# Fitting a helical minibinder to a DUF296 protein

A tyrosine sits in a loop near the end of our target's chain, next to a set of strands bearing both acidic and hydrophobic side chains. The target is a DUF296 domain-containing protein from Pseudonocardiaceae, and its designed partner is a 69-residue minibinder. Every structure and effect on binding here comes from computation rather than experiment.

Target sequence: MLVQVERLSRTPDDVTLVTLRTPIGTVSACWAGNLEAAAGEHHVEWELDEEFRWGSNCLPVAVEEPCLRQDEHAVFCRGRLGLTGIEAAQPFAHLELADAVIDLGHVDALPPGMAGAWVEVHLGPEKITIYPYQL

Starting binder: MSKKEKKELIRQARFLISFLNGKNIFLYSIAIFLEYIYQLEDDPNNEEALEGLEELTKEAKEYIKEKKQ

A model of the two together, with the target as the first chain:
């Protein structure tokens, strides 16, 4: 995903938070790149360091549009759920967030037949890490 | 390959999947990328999955370079 990185700040834990302007919304996340080169346009990979559970922080939604939003509590990511290894004991889940493919890991208590469903996950911005890549 | 190098390979592969998906390049390799990543999440010492992911990553990078010209 191509994003605009703005406004660096440091948390009490010495973690760098940035504001990300994306085609589908504006959110905060941790920056893993060079701090001096952070401002500007980047191709990025998203890492969500959260344990997802169906019915808790991974929920079905009726709105079939990609969205990134943030409130005072969490970042909300709405996209299509994809599954790999559906014949295994626990399928591996990913979120199709616009053009991004984001690893969700194993979603606890995931009902069968959820591949292609629209879902919304939420997590604290401090649990999101953005890795810049140059192509 | 060290544990750190394996993690970086997986992270780079996830980025490439996202980039190719954004270009509407939904070749069979997108599904194969995800399958190799899944196998490595399950068993980090899966040599077949490591070799497959490395090969697919190399092919993806070459494709991207050709499109830049």
């Amino acid at each position: 995903m191509l994003v605009q990185v703005e406004r660096l700040s440091r948390t009490p834990d010495d973690v760098t938070l940035v504001t990300l302007r994306t085609p589908i919304g504006t959110v905060s996340a941790c920056w893993a790149g060079n701090l001096e080169a952070a401002a500007g346009e980047h191709h990025v990979e998203w890492e969500l360091d959260e344990e997802f559970r169906w019915g808790s922080n991974c929920l079905p939604v009726a709105v079939e549009e990609p969205c990134l939003r943030q409130d005072e509590h969490a970042v909300f990511c709405r996209g299509r759920l994809g599954l790999t290894g559906i014949e295994a004991a626990q399928p591996f889940a990913h979120l199709e967030l616009a053009d991004a493919v984001i690893d969700l890991g194993h979603v606890d208590a995931l009902p069968p037949g959820m591949a292609g469903a629209w879902v919304e996950v939420h997590l604290g911005p401090e649990k999101i890490t953005i890795y810049p890549y140059q192509l | 390959m060290s544990k750190k190098e394996k993690k970086e390979l997986i992270r780079q592969a996830r980025f490439l999947i996202s980039f190719l998906n954004g270009k509407n390049i939904f070749l069979y390799s997108i599904a194969i990328f995800l399958e190799y990543i899944y196998q490595l999440e399950d068993d980090p010492n899966n040599e077949e999955a490591l070799e497959g992911l490395e090969e697919l990553t190399k092919e993806a990078k070459e494709y991207i370079k050709e499109k830049k010209q």

The binder's helix 1 runs along target residues Tyr133, Glu45 and Val101, helix 2 rests on Phe92, and helix 3 reaches Leu135. Mutations are always in the binder, and the residues they contact belong to the target.

## 1. What do Gln12→Leu and Tyr38→Ala do together?

Gln12 in helix 1 lies against target Tyr133, while Tyr38 in helix 2 covers Thr84, Gly85 and Phe92. The modelled interaction gets stronger, and both mutations stay.

Leu12 keeps the Tyr133 contact and adds a backbone hydrogen bond to it, while Ala38 loses only Gly85. Binder Arg11 trades packing on Tyr133 for a hydrogen bond to Tyr131, and binder Leu34 reaches His94. The new bonds may help, but neither mutation can take sole credit.

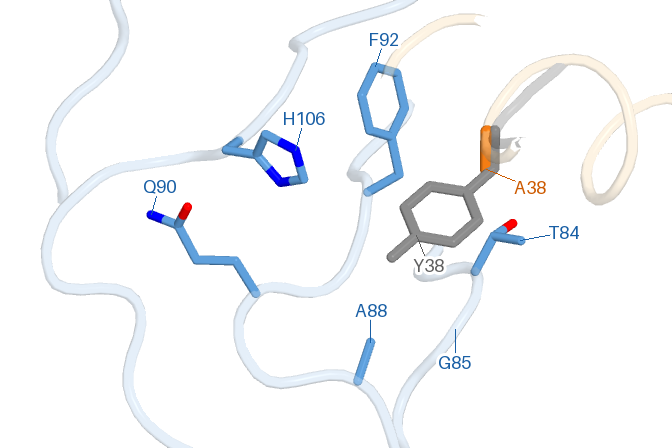
Tyr38→Ala, with the old side chain gray, the new one orange, and target residues including Thr84 and Phe92 blue. The close-ups each come from a single predicted structure, whose polar contacts are dashed; some don't hold up in repeat predictions, and the text doesn't count them.

## 2. How does Phe15→Leu fare?

Phe15 in helix 1 nestles among target His43, Val44, Glu45, Tyr133 and Leu135. The design underperforms the best design so far in silico and is dropped. No reliable pose emerges, so contacts cannot tell us why.

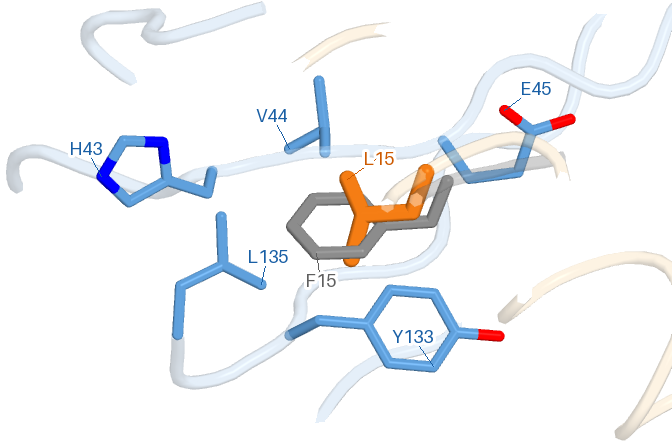
Phe15→Leu beside target His43, Glu45 and Tyr133.

## 3. What follows from Arg11→Ile, Ser18→Thr and Phe19→Ile?

Along helix 1, Arg11 forms a salt bridge with target Glu47 and a hydrogen bond with Tyr131, Ser18 bonds to Val101's backbone, and Phe19 touches Leu135. Computed binding goes down sharply, and all three mutations are discarded. The pose is uncertain, but isoleucine cannot make arginine's polar contacts, which may contribute.

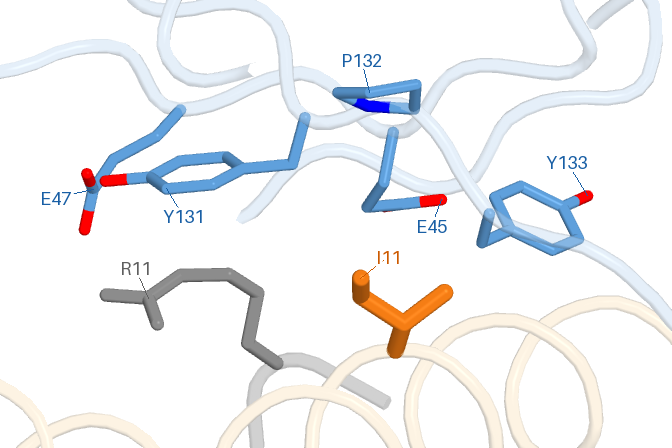
Arg11→Ile beside target Glu47 and Tyr131.

## 4. Does Lys68→Met matter?

Lys68 in helix 3 now only grazes target Leu135. The mutation is expected to enhance affinity and is kept. Methionine makes no lasting contact with the target, leaving the gain unexplained.

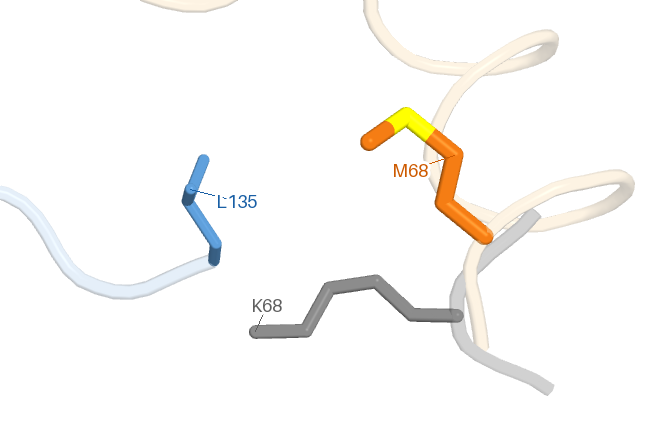
Lys68→Met near target Leu135.

## 5. What about Arg14→Lys with Phe19→Val?

In helix 1, Arg14 forms salt bridges with target Glu45, Glu47 and Asp103, while Phe19 meets His43 and Leu135. The pair is superior by the score and carries forward.

Lys14 keeps only the Asp103 bridge, and Val19 touches only Leu135. Elsewhere in the binder, Arg11 regains Tyr133, Phe15 adds a backbone hydrogen bond to Glu45, and Asn21 reaches Val101. Smaller side chains may let the helix settle more closely.

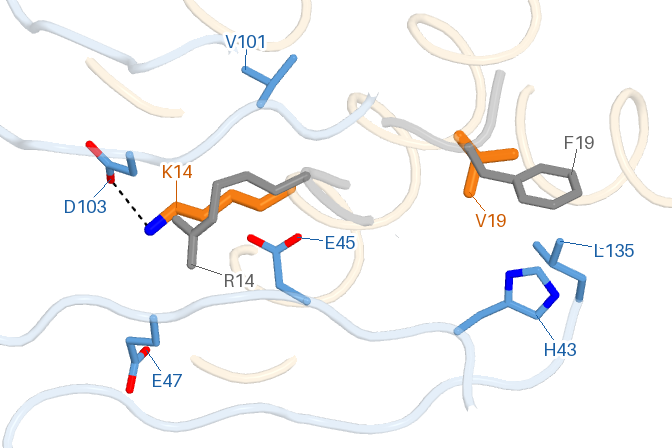
Arg14→Lys and Phe19→Val with target Glu45, Asp103 and Leu135.

## 6. What does Asn21→Phe change?

Asn21 in helix 1 hydrogen-bonds to the backbone of target Asp99 and touches Val101. Computed binding goes up, so phenylalanine stays.

The ring spreads across Glu96, Asp99, Ala100 and Val101, and this broader packing probably outweighs the lost bond. Binder Asp42 also exchanges its Phe92 contact for a hydrogen bond to His106.

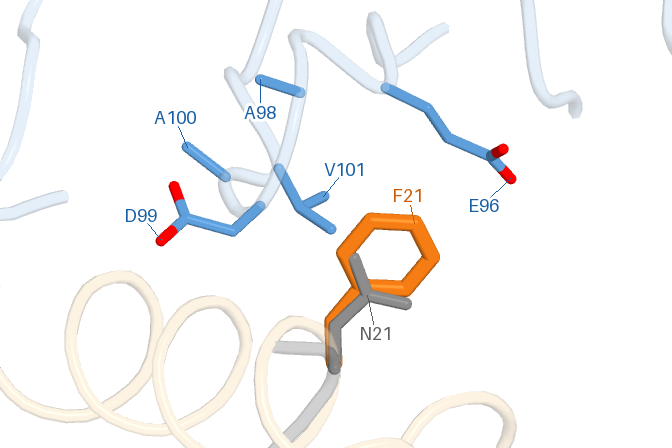
Asn21→Phe beside target Glu96, Asp99, Ala100 and Val101.

## 7. How do Tyr28→Glu, Leu34→Arg and Glu41→His combine?

Tyr28, in a loop, has no regular target partner. In helix 2, Leu34 touches target Thr84 and His94, and Glu41 rests on Phe92 near the similarly charged Asp103. This design outperforms in silico and becomes the best design so far.

Arg34 adds a hydrogen bond to His94, His41 keeps Phe92 without the charge repulsion, and Glu28 stays off the interface. Either helix 2 change could plausibly help, but their effects are not separated.

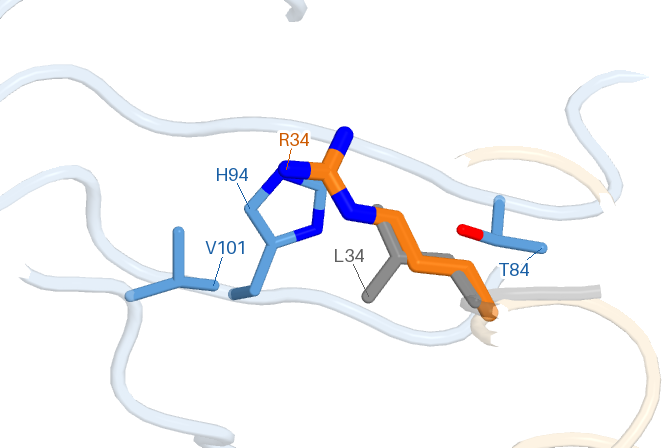
Leu34→Arg beside target Thr84 and His94.

## 8. What happens with Ser18→Leu?

Ser18 sits against target Ala100 and hydrogen-bonds to Val101's backbone. The modelled interaction gets much weaker, so serine remains. There is no trustworthy pose, though leucine lacks a hydroxyl and may be too bulky so near the target's main chain.

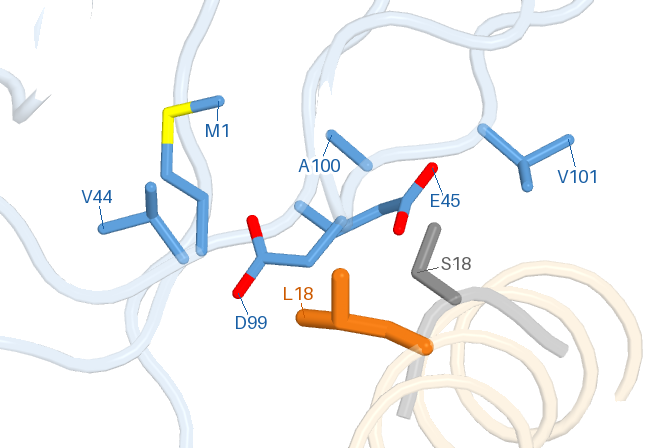
Ser18→Leu beside target Ala100 and Val101.

## 9. How does Phe15→Tyr compare?

This adds a hydroxyl to the ring lying between target His43 and Tyr133. The result is inferior by the score and is set aside.

Tyrosine touches the same residues but loses the backbone hydrogen bond to Glu45. Binder Phe21 slips off Ala100 as binder Ile64 gains Leu135, suggesting that the hydroxyl nudges the whole binder.

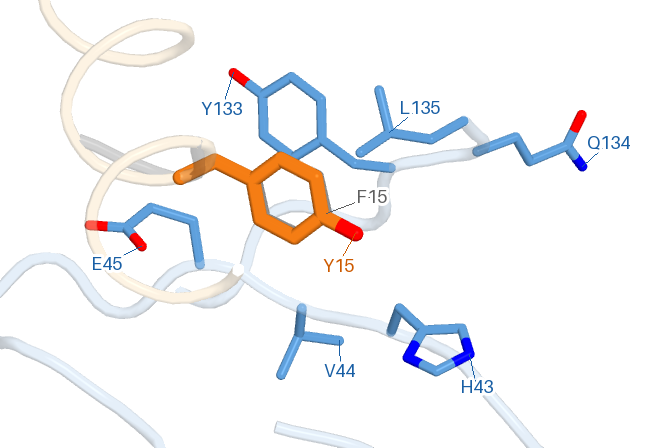
Phe15→Tyr among target His43, Glu45 and Tyr133.

## 10. What is the effect of Glu35→Asp?

Glu35 in helix 2 just brushes target Thr84. Computed binding is about the same, and glutamate stays. Aspartate makes equally faint contact, so side-chain length probably matters little here.

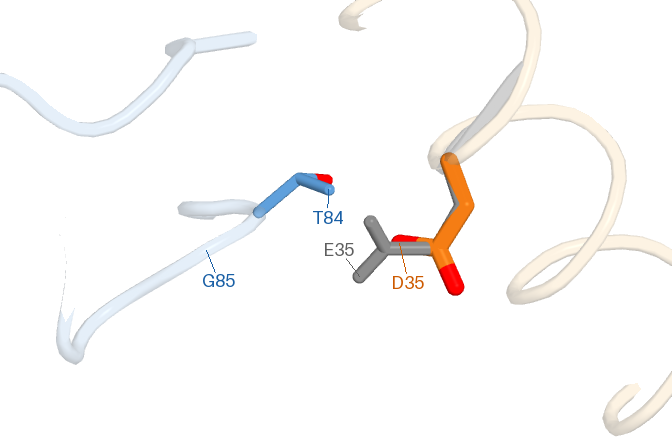
Glu35→Asp near target Thr84 and Gly85.

## 11. Where does Phe15→Met lead?

A flexible chain replaces the ring that spans target His43 through Glu45, Tyr133 and Leu135. The mutation is expected to reduce affinity greatly and is rejected.

Methionine packs against only Glu45 and Tyr133, without the backbone bond. Binder Arg11 loses its Glu47 bridge, Tyr131 bond and Tyr133 packing. New contacts from binder Ser18 to Glu45 and Val19 to Tyr133 apparently fail to compensate.

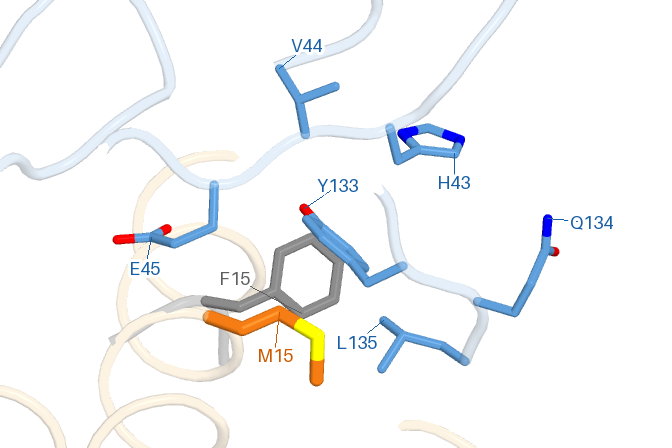
Phe15→Met among target His43, Glu45 and Tyr133.

## 12. What does Glu35→Phe do?

An aromatic ring replaces the acid that skims target Thr84. The modelled interaction is essentially unchanged, and the mutation is not adopted. Phenylalanine hardly reaches Thr84 either, suggesting a peripheral position.

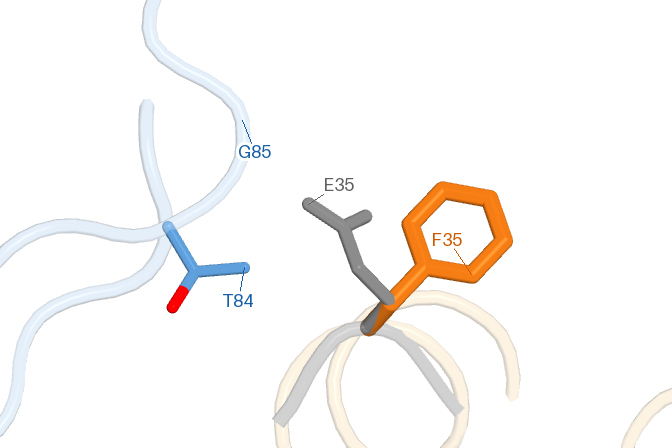
Glu35→Phe near target Thr84 and Gly85.

## 13. How do Phe15→Tyr, Phe21→Trp and Glu35→Asn fare together?

Phe15 occupies the patch around target Glu45, Phe21 covers Glu96 and Asp99 through Val101, and Glu35 grazes Thr84. The design underperforms by a wide margin in silico and is dropped.

Trp21 adds Ala98 and Asn35 stays marginal, while Tyr15's backbone bond and binder Lys14's packing with Glu45 are both missing. Tyrosine was costly alone, so it likely explains part of this larger loss.

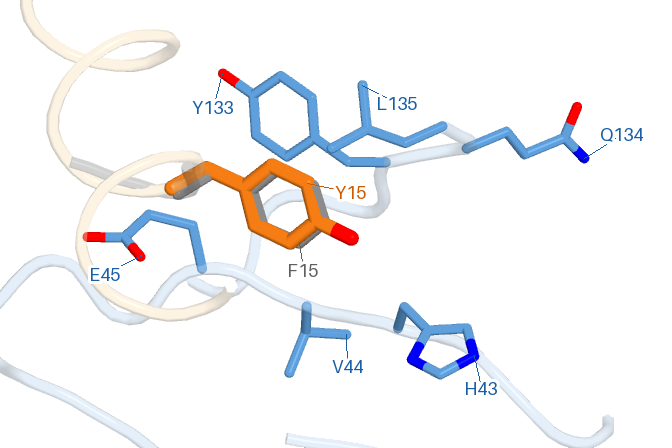
Phe15→Tyr with target Val44, Glu45 and Leu135.

## 14. What comes of Phe15→Ile?

A branched side chain replaces the ring contacting target His43, Val44, Glu45, Tyr133 and Leu135. Computed binding holds roughly level, and phenylalanine stays.

Like methionine, isoleucine retains only Glu45 and Tyr133, and binder Arg11 loses its salt bridge. Arg11's hydrogen bond to Tyr131 survives this time, which may help, but the contacts do not fully explain the tolerance.

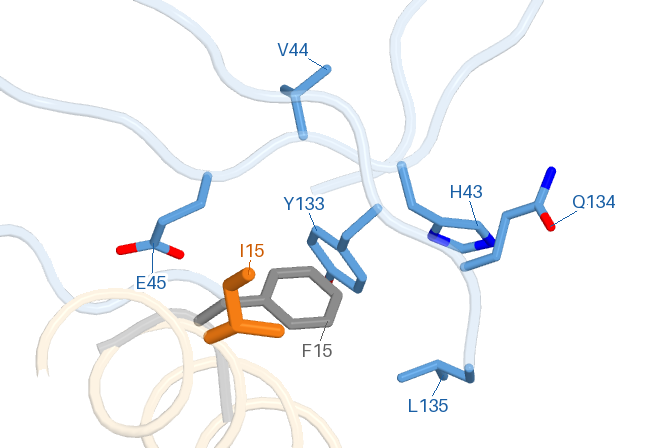
Phe15→Ile among target His43, Glu45 and Tyr133.

## 15. Does Leu27→Phe make a difference?

Leu27 lies in a binder loop with no persistent target contact. The modelled interaction gets stronger, and the mutation is kept.

Phe27 also stays off the target. Binder Ser18 shifts its packing from Ala100 to Val101, while binder Lys14 and Ile17 lose Glu45 and Val101, respectively. Any benefit is presumably indirect.

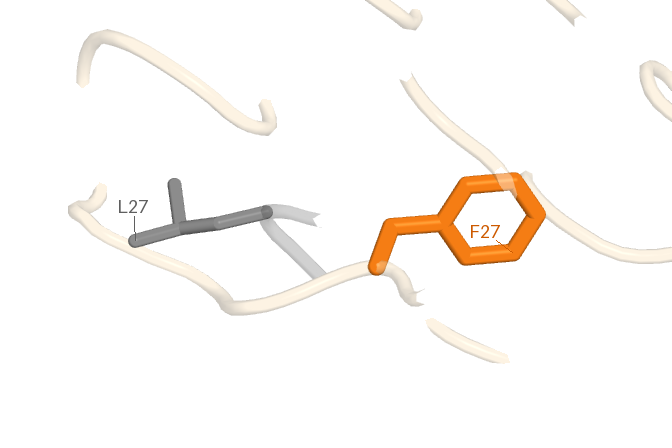
Leu27→Phe, with no target residue near enough to show.

## 16. What happens with Phe21→Val?

Phe21 lies across target Glu96, Asp99, Ala100 and Val101. Computed binding goes down, so the ring is retained.

Valine reaches only Val101, although binder His41 picks up Gly105. Like the original asparagine, valine seems too small to cover this patch.

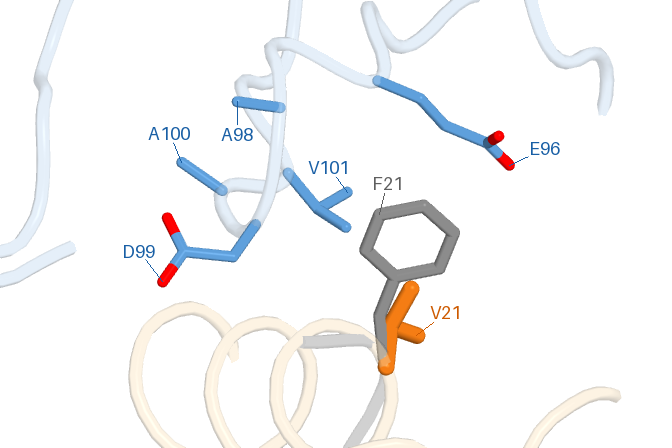
Phe21→Val beside target Glu96, Asp99, Ala100 and Val101.

## 17. How does Arg11→Trp play out?

Arg11 pairs with target Glu47, hydrogen-bonds to Tyr131 and leans on Tyr133. The design is far inferior by the score, and arginine remains.

Tryptophan hydrogen-bonds to Glu47 and touches Tyr131, but the salt bridge, Tyr131 bond and Tyr133 contact disappear. A neutral ring probably cannot replace arginine's charge and flexible reach.

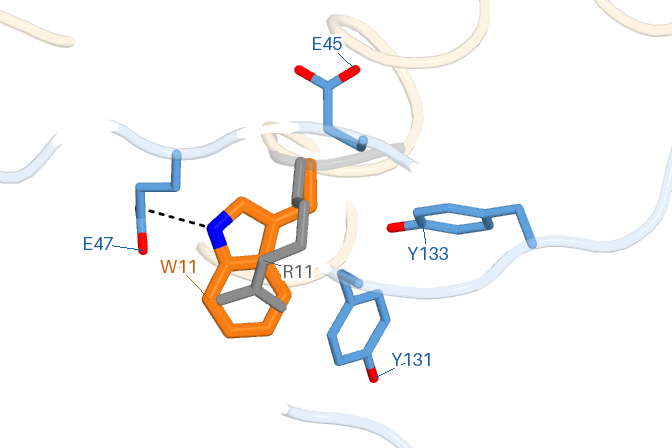
Arg11→Trp beside target Glu47, Tyr131 and Tyr133.

## 18. What do Leu12→Arg, Ser18→Thr and Glu35→His produce?

Leu12 engages target Tyr133, Ser18 bonds to Val101's backbone, and Glu35 brushes Thr84. The combination is expected to reduce affinity and is discarded.

Arg12 still touches Tyr133 but loses the backbone hydrogen bond. Thr18 keeps its bond while packing against Ala100, and His35 remains marginal. Binder Glu8 gains a bond to Tyr133, and binder Ile17 regains Val101. The lost bond or threonine's extra methyl could be responsible, but neither is tested alone.

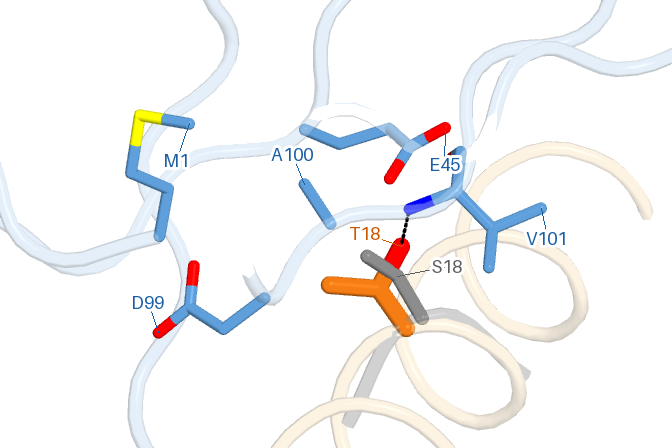
Ser18→Thr beside target Ala100 and Val101.

## What this target wants

Design 15 is the overall best, with a confidently predicted interface and computed binding far above the start. It carries Gln12→Leu, Arg14→Lys, Phe19→Val, Asn21→Phe, Leu27→Phe, Tyr28→Glu, Leu34→Arg, Tyr38→Ala, Glu41→His and Lys68→Met.

Final binder: MSKKEKKELIRLAKFLISVLFGKNIFFESIAIFREYIAQLHDDPNNEEALEGLEELTKEAKEYIKEKMQ

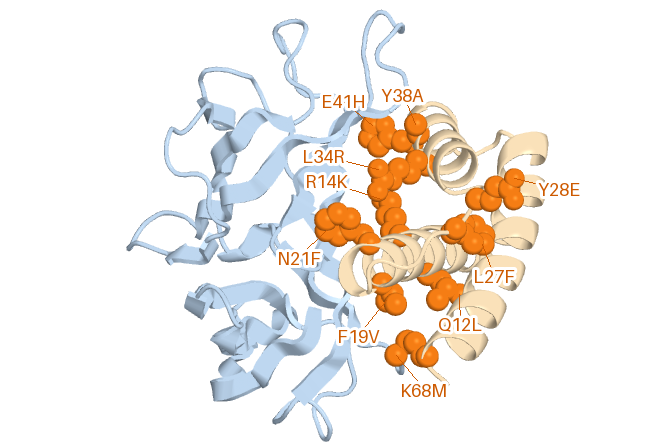
The final complex, with the target pale blue, the binder pale orange and side chains that differ from the start as orange spheres.

The predictions favor an interface carried by helix 1. They prefer arginine at binder position 11 for target Glu47 and Tyr131, a small hydrogen-bonding serine at 18 for Val101's backbone, and a broad phenylalanine at 21 over Asp99 through Val101. Position 15 is selective among hydrophobic residues, with phenylalanine and isoleucine doing about equally well. Binder Leu12, Lys14 and Val19 complete this face against Tyr133, Asp103 and Leu135, although each arrived with another mutation.

On helix 2, the favored design places Ile37, Ala38 and His41 around target Phe92, with Arg34 at His94 and Asp42 at His106. Support for these choices is less direct, and the computed gains from binder Phe27 and Met68 have no clear structural explanation.

The predictions argue against tryptophan at 11, leucine at 18, valine at 21, and leucine, tyrosine or methionine at 15. More tentatively, they discourage an acid at 41, close to target Asp103.